The target was prefoldin subunit beta from a Thorarchaeota archaeon.

Target sequence: MAQNIPPALEAELQKFDTMRRNHETLTTMAQALQTELTEVKGTLEELKKQPDDTVTYKAVGQVMFKVDKPTLSSDLDDRQKTLEMRLASTKKQLDSLTEKLQELQNKIQMELSKQNLRLQ

Starting nanobody, numbered sequentially along the chain: EVQLVESGGGLVQPGGSLRLSCAASGFTGKYKLMAWYRQAPGKGRELVAGITSGGVIIYADSVKGRFTISRDNAKNTLYLQMNSLRPEDTAVYYCAAIVRDPRTGGLVMHWGQGTLVTVSS

Here is the predicted structure of the unmutated complex.
Amino acid sequence: MAQNIPPALEAELQKFDTMRRNHETLTTMAQALQTELTEVKGTLEELKKQPDDTVTYKAVGQVMFKVDKPTLSSDLDDRQKTLEMRLASTKKQLDSLTEKLQELQNKIQMELSKQNLRLQ
Amino acid sequence: EVQLVESGGGLVQPGGSLRLSCAASGFTGKYKLMAWYRQAPGKGRELVAGITSGGVIIYADSVKGRFTISRDNAKNTLYLQMNSLRPEDTAVYYCAAIVRDPRTGGLVMHWGQGTLVTVSS
Repeated sequence: MAQNIPPALEAELQKFDTMRRNHETLTTMAQALQTELTEVKGTLEELKKQPDDTVTYKAVGQVMFKVDKPTLSSDLDDRQKTLEMRLASTKKQLDSLTEKLQELQNKIQMELSKQNLRLQ
Repeated sequence: EVQLVESGGGLVQPGGSLRLSCAASGFTGKYKLMAWYRQAPGKGRELVAGITSGGVIIYADSVKGRFTISRDNAKNTLYLQMNSLRPEDTAVYYCAAIVRDPRTGGLVMHWGQGTLVTVSS
């Protein structure tokens, strides 16, 4: 036995799928941002232990370029601030999306409970 | 052609356990949701539990903590583990699936024929 589902339920299921995929994408982005942030913070902590005249290099693809320590420290500090801002924004979006997914799940459950279909 | 075949029903004493299975076939696309419904004598059909293709699970309040829905995607089989069964759980249990119809592009709910569960001394 088969029957079409109500248009409202179909729309809610499609919306739920889209929002869940968006949540997964943002979660992956947040994890990547956190990983890079941890790496940058660790690098900055280690770099502070070194003398100002320490020879440092920056990897760009397969090439290493000589960069003075003060310039590298400034660039990494800027990168840390950018990563912190992006991570905070992404987490705020995830919180909002989590609330909306819960609301939509409740609506889907209500619609499924209304499917009191008669037997043929 | 989509087919849903339930099995595992039977007679069990109060407090006992049963595991229902629903073998699914004929999906040309991915399902959106699968569910168990039940119909007790003289009553309407009610939702027991549902699971979305993404793994989100829904339970009716009357079965929370006692029933567990699960799906084995490799075997294309939906399960309902029923524990701490009560006489009020006596019903015909139906498997249902919401699947996209490749011919029309619309979502269609398919039903199995049901399996009887009787909980009695």

Every structure and every effect described here came from a predictive model, and none was measured.

The first variant changed the binder's K to N at position 32, in CDR1. Against the starting design, it likely lost on binding. Neither version could be placed reliably on the target, so no contacts explained why a short, neutral amide fared worse than a long, positive side chain. The start remained the working design.

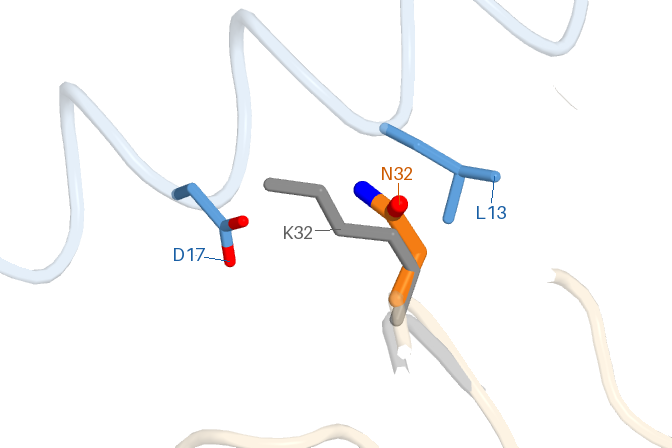
K to N at position 32 near target L13 and D17, with the old side chain in gray, the new one in orange and target residues in blue. Here and below, any dashes link polar atoms that lie close in one sampled model; the text counts only contacts that most of the models share.

Next came two CDR3 mutations, R to K at position 100 and M to G at position 109. As I read the prediction, the pair was a loss for binding. The binding geometry was again uncertain. Glycine removes a hydrophobic side chain and loosens the backbone, but either mutation could have been responsible.

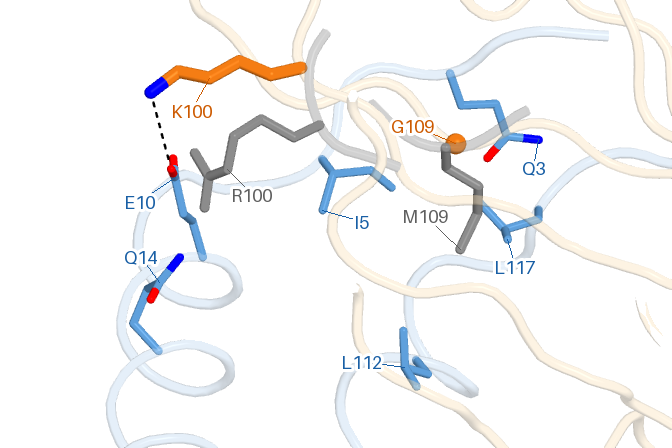
R to K at position 100 and M to G at position 109, with target Q3, I5, E10, Q14, L112 and L117.

The variant with V to K at position 56, in CDR2, probably bound about as strongly as the working design. Trading a small hydrophobic group for a charge left the binder's placement just as unresolved, and V56 stayed.

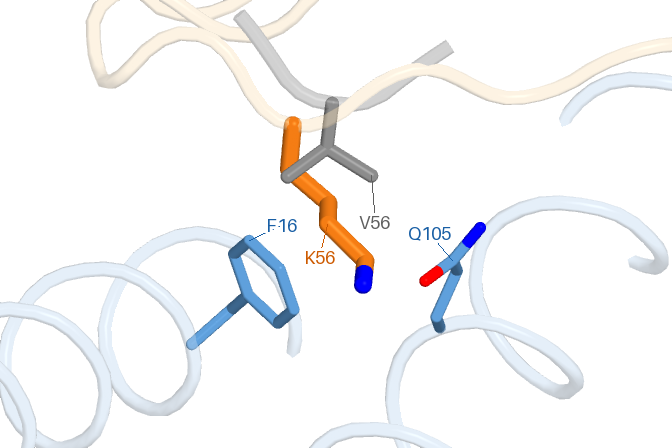
V to K at position 56, with target F16 and Q105.

Back in CDR1, K to Y at position 32 raised predicted binding. The binder now took up a defined position, with Y32 lying against L13 and Q14 on a target helix. A broad aromatic ring plausibly covered that leucine better than either lysine or asparagine could. This variant became the working design.

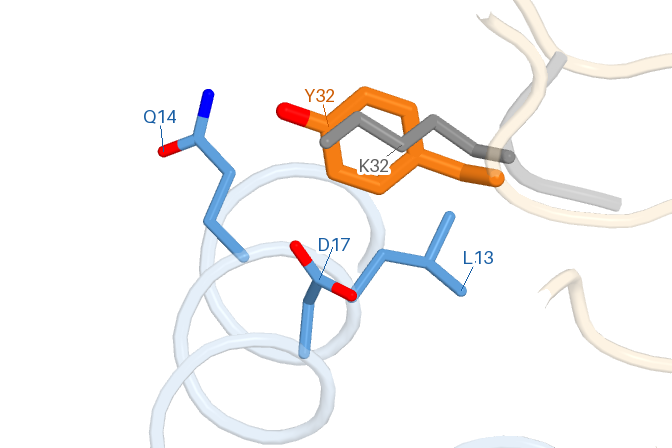
K to Y at position 32, with target L13, Q14 and D17.

Following V to I at position 56 and L to F at position 107, modelled affinity decreased relative to the working design. V56 had rested against target F16 and Q105, while L107, in CDR3, had nestled among target I5, E10 and L13. Afterward, the binder had no dependable placement. Extra bulk may have crowded either site, and both mutations were dropped.

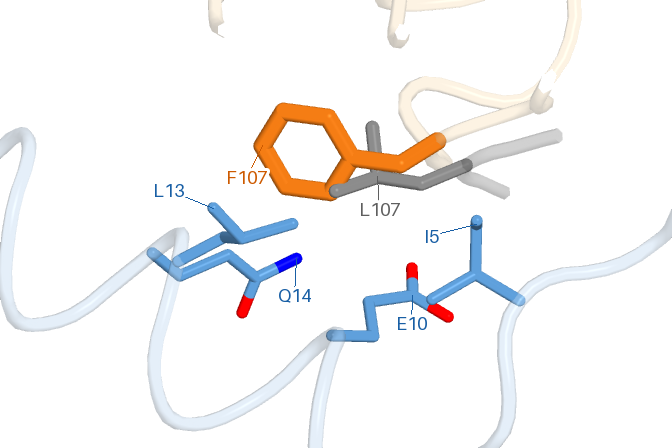
L to F at position 107, with target I5, E10, L13 and Q14.

For the variant with I to T at position 57 and V to L at position 108, binding was expected to be stronger than the working design's. In CDR2, I57 had only grazed target Q105, whereas T57 hydrogen-bonded to it through its backbone. In CDR3, position 108 went from contacting target A2 and Q3 to A2 and N4. Binder L33 also reached target L13, and binder W111 exchanged packing against target M1 for a hydrogen bond to Q3. The interface seemed to have resettled, though neither mutation could be credited alone. Both were carried forward.

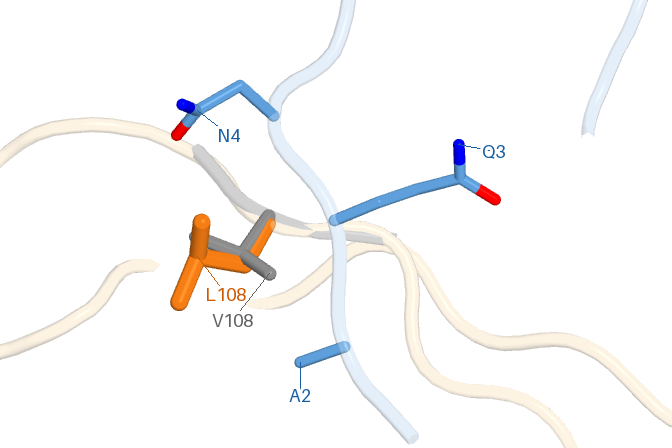
V to L at position 108, with target A2, Q3 and N4.

Against this new working design, L to F at position 108 likely lost on binding. The ring added target Q3 to leucine's contacts with A2 and N4, but binder Y32 parted from target Q14, and binder L33 from target L13. Accommodating the larger side chain may have shifted CDR1, and L108 was retained.

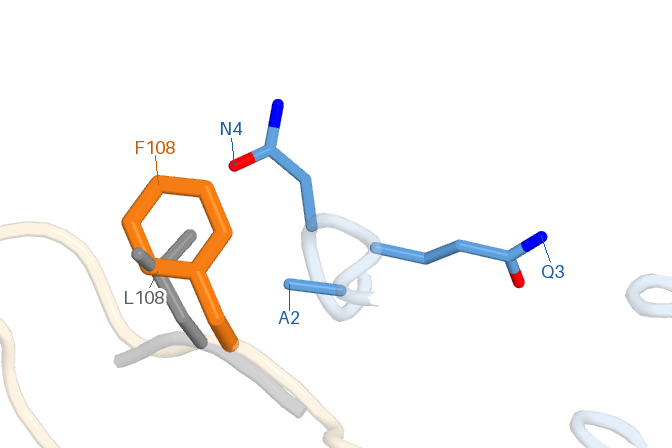
L to F at position 108, with target A2, Q3 and N4.

By my reading of the prediction, L to T at position 33 was a large loss for binding. This CDR1 leucine had bridged target L13 and L112, two helical residues far apart in sequence. With threonine, no convincing complex emerged, perhaps because it was too short and polar for that hydrophobic surface. L33 stayed.

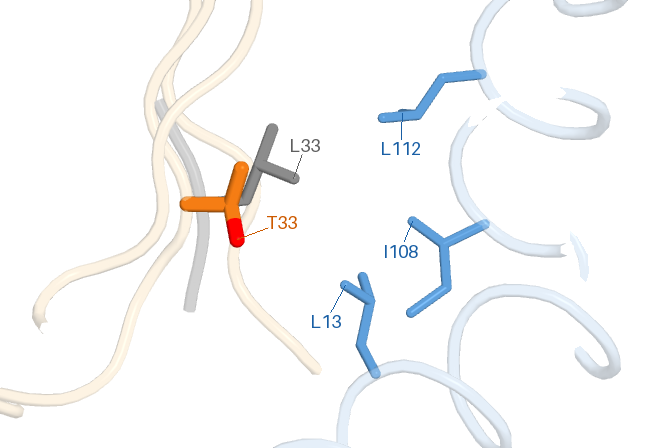
L to T at position 33, laid onto the earlier design's pose, with target L13, I108 and L112.

The variant with Y to F at position 32 probably bound about as strongly as the working design. Both rings touched target L13, Q14 and D17, suggesting that the ring mattered more than the hydroxyl. Binder K30 also came near target R20, another positive charge, without an evident net cost. Y32 was kept.

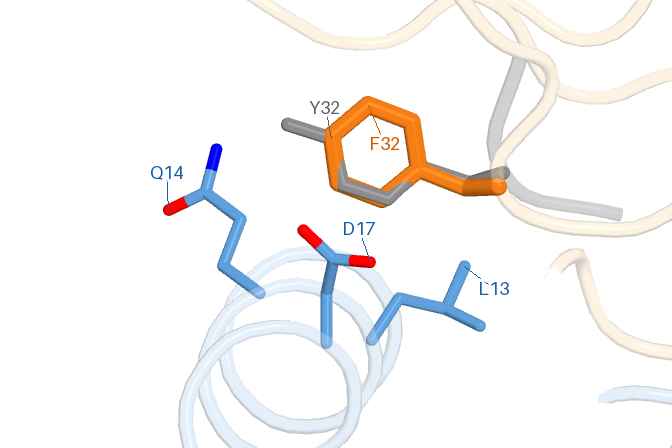
Y to F at position 32, with target L13, Q14 and D17.

Together, Y to H at position 32 and L to V at position 107 sharply lowered predicted binding. Y32 had covered target L13, Q14 and D17, and L107 had met target I5, E10 and L13. With both made smaller, the binder could no longer be placed reliably. Thinner coverage of their shared partner, L13, was a plausible cause, but the two effects could not be separated.

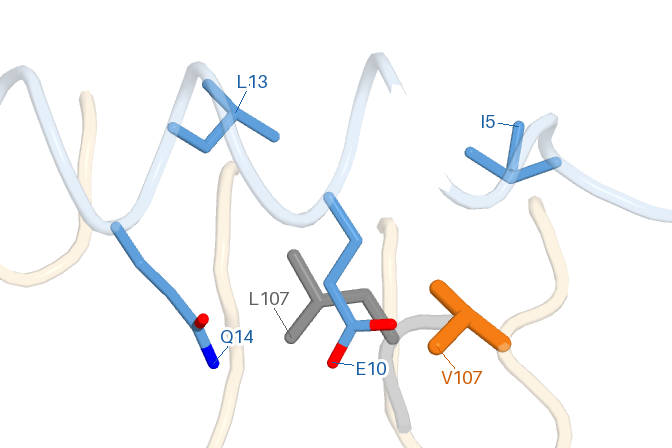
L to V at position 107, with target I5, E10, L13 and Q14.

Computed affinity fell far below the working design's after H to G at position 110, in CDR3. Histidine had leaned against target A2, and the glycine variant had no well-defined binding position. That modest contact hardly explained so large a drop. Glycine's flexibility may also have unsettled the stretch of binder running alongside the target's N-terminus.

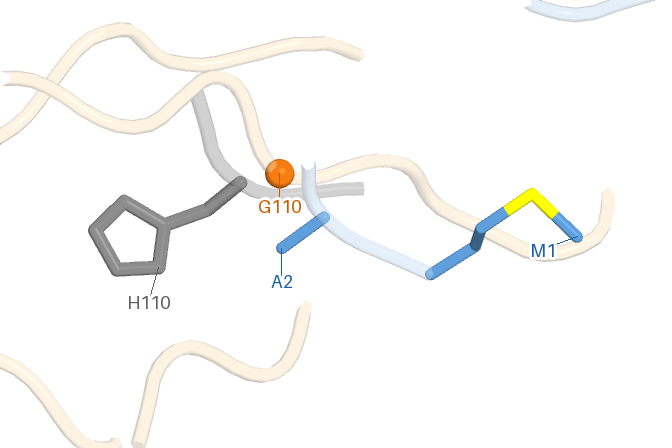
H to G at position 110, with target M1 and A2.

With T to L at position 52, in CDR2, the expectation was stronger binding than the working design's. Threonine had touched target F16, while leucine reached both F16 and I108, a hydrophobic pair that plausibly suited the longer, nonpolar side chain. Hydrogen bonds also appeared from binder S53 to target D17 and from the backbone of binder L107 to target E10. In exchange, binder L33 and L47 lost contact with target L13 and L112, respectively, and binder T57 lost its bond to target Q105. L52 joined the working design.

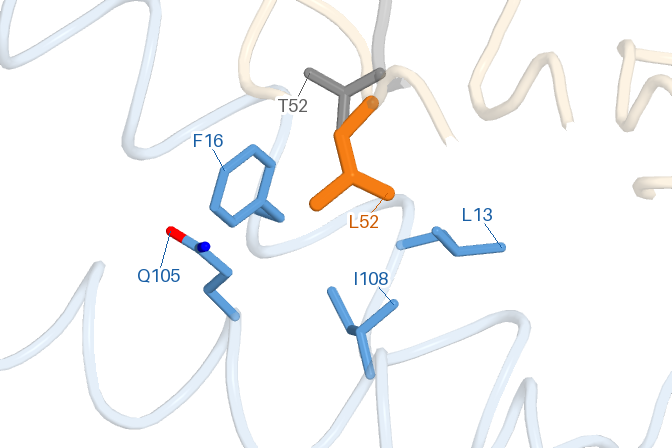
T to L at position 52, with target L13, F16, Q105 and I108.

Against the updated working design, S to P at position 53 with L to V at position 108 likely tied on binding. Proline replaced serine's hydrogen bond to target D17 with packing against F16, D17 and R20, while position 108 moved from target N4 to A2. Neither mutation was adopted.

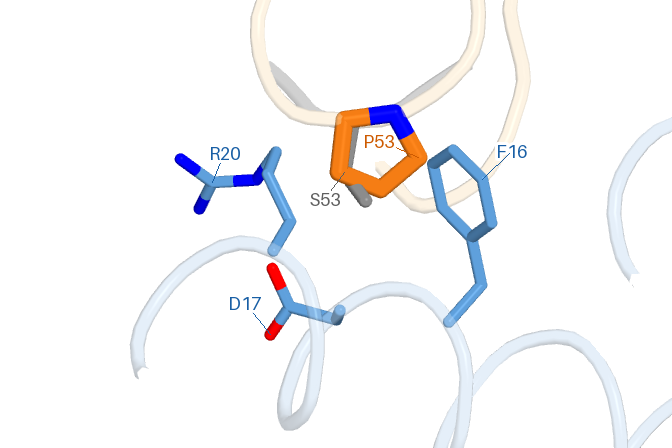
S to P at position 53, with target F16, D17 and R20.

On its own, S to P at position 53 looked to me like a non-event for predicted binding. Proline's contact with target F16 and D17 may have offset the lost hydrogen bond to D17. Alongside the previous variant, this suggested that valine and leucine served about equally at position 108 in this background. S53 stayed.

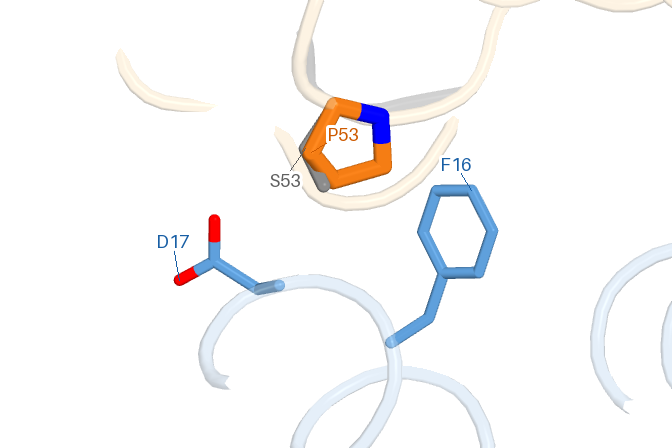
S to P at position 53, with target F16 and D17.

The variant with G to N at position 106, in CDR3, probably bound about as well as the working design. Both residues merely brushed target E10, so the added amide apparently found no useful partner, and it was not kept.

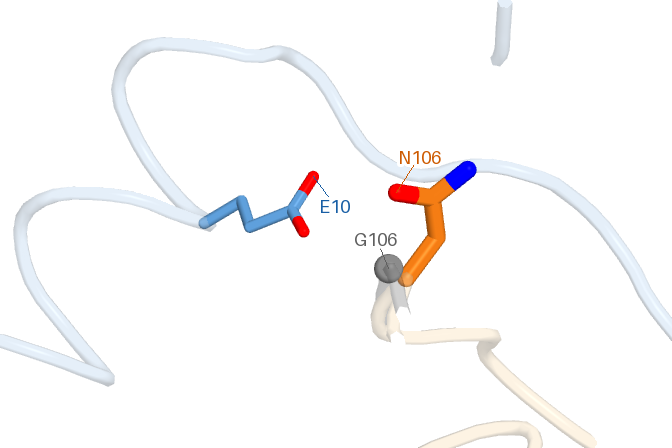
G to N at position 106, with target E10.

Combining Y to F at position 32 with R to T at position 103 kept predicted binding steady. Phenylalanine again preserved the contacts with target L13, Q14 and D17, and neither residue at position 103, in CDR3, engaged the target consistently. The working design was unchanged.

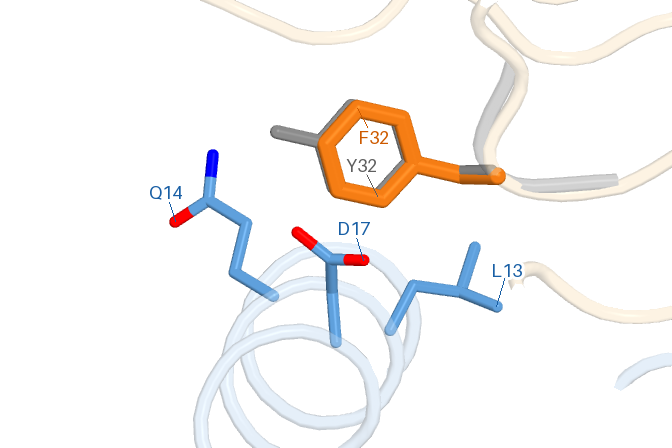
Y to F at position 32, with target L13, Q14 and D17.

Modelled affinity was maintained following G to L at position 106. Like glycine and asparagine, leucine only skimmed target E10, as might be expected of a tolerant position at the rim of the interface. G106 remained.

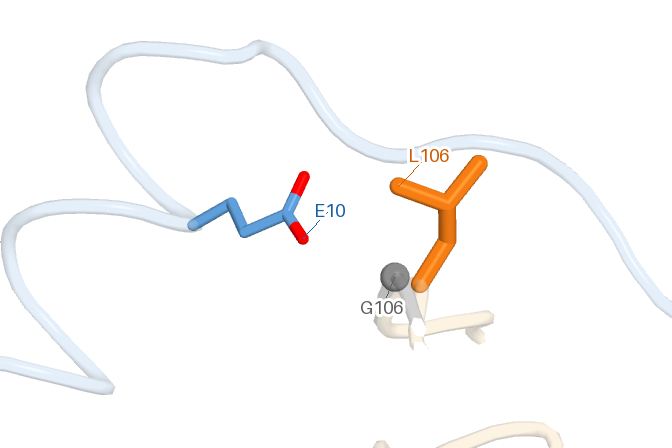
G to L at position 106, with target E10.

For Y to I at position 32 with L to M at position 52, binding was expected to be far weaker than the working design's. Methionine retained leucine's contacts with target F16 and I108, but isoleucine held only target L13, giving up Q14 and D17. Binder K30 lost its salt bridge to target D17, although binder T57 regained its backbone bond to target Q105. The contacts pointed toward the missing ring, but neither mutation was tested alone, and both were discarded.

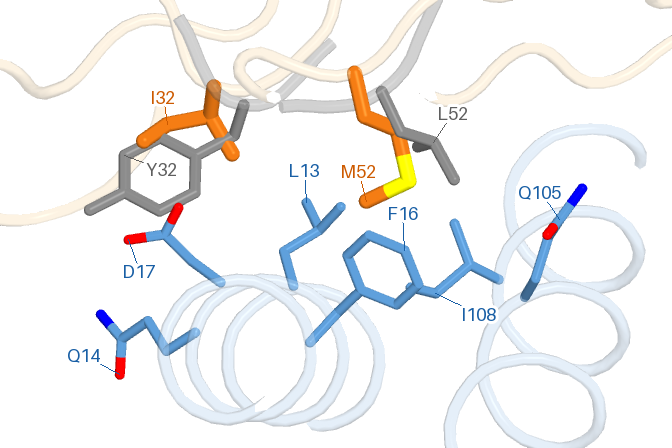
Y to I at position 32 and L to M at position 52, with target L13, Q14, F16, D17, Q105 and I108.

The best design overall carried K to Y at position 32, T to L at position 52, I to T at position 57 and V to L at position 108. Its predicted binding was far better than the start's, with moderate confidence in the modelled interface.

Final sequence: EVQLVESGGGLVQPGGSLRLSCAASGFTGKYYLMAWYRQAPGKGRELVAGILSGGVTIYADSVKGRFTISRDNAKNTLYLQMNSLRPEDTAVYYCAAIVRDPRTGGLLMHWGQGTLVTVSS

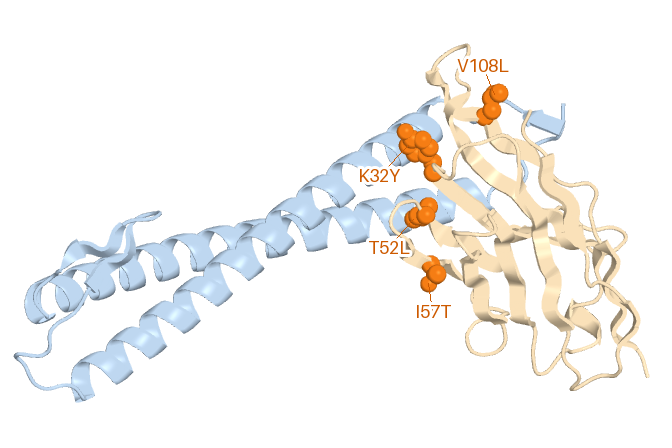
The final complex, with the target in pale blue, the binder in pale orange and side chains that differ from the start as orange spheres.

The predictions favored a binder that covered the hydrophobic residues on the target's helices. That meant tyrosine or phenylalanine at position 32 over target L13, leucine at 33 against target L112, and leucine at 52 across target F16 and I108. Leucine also seemed safest at 107, although it was changed only in paired mutations. Around this core, binder K30 and S53 made polar contacts with target D17, while binder M109 and W111 paired backbone to backbone with the target's N-terminal strand.

Binder positions 53, 103 and 106 tolerated the substitutions tried, and 108 appeared to accept leucine or valine. The models disfavored threonine at 33, glycine at 110 and phenylalanine at 108, along with designs that lacked a large aromatic ring at 32.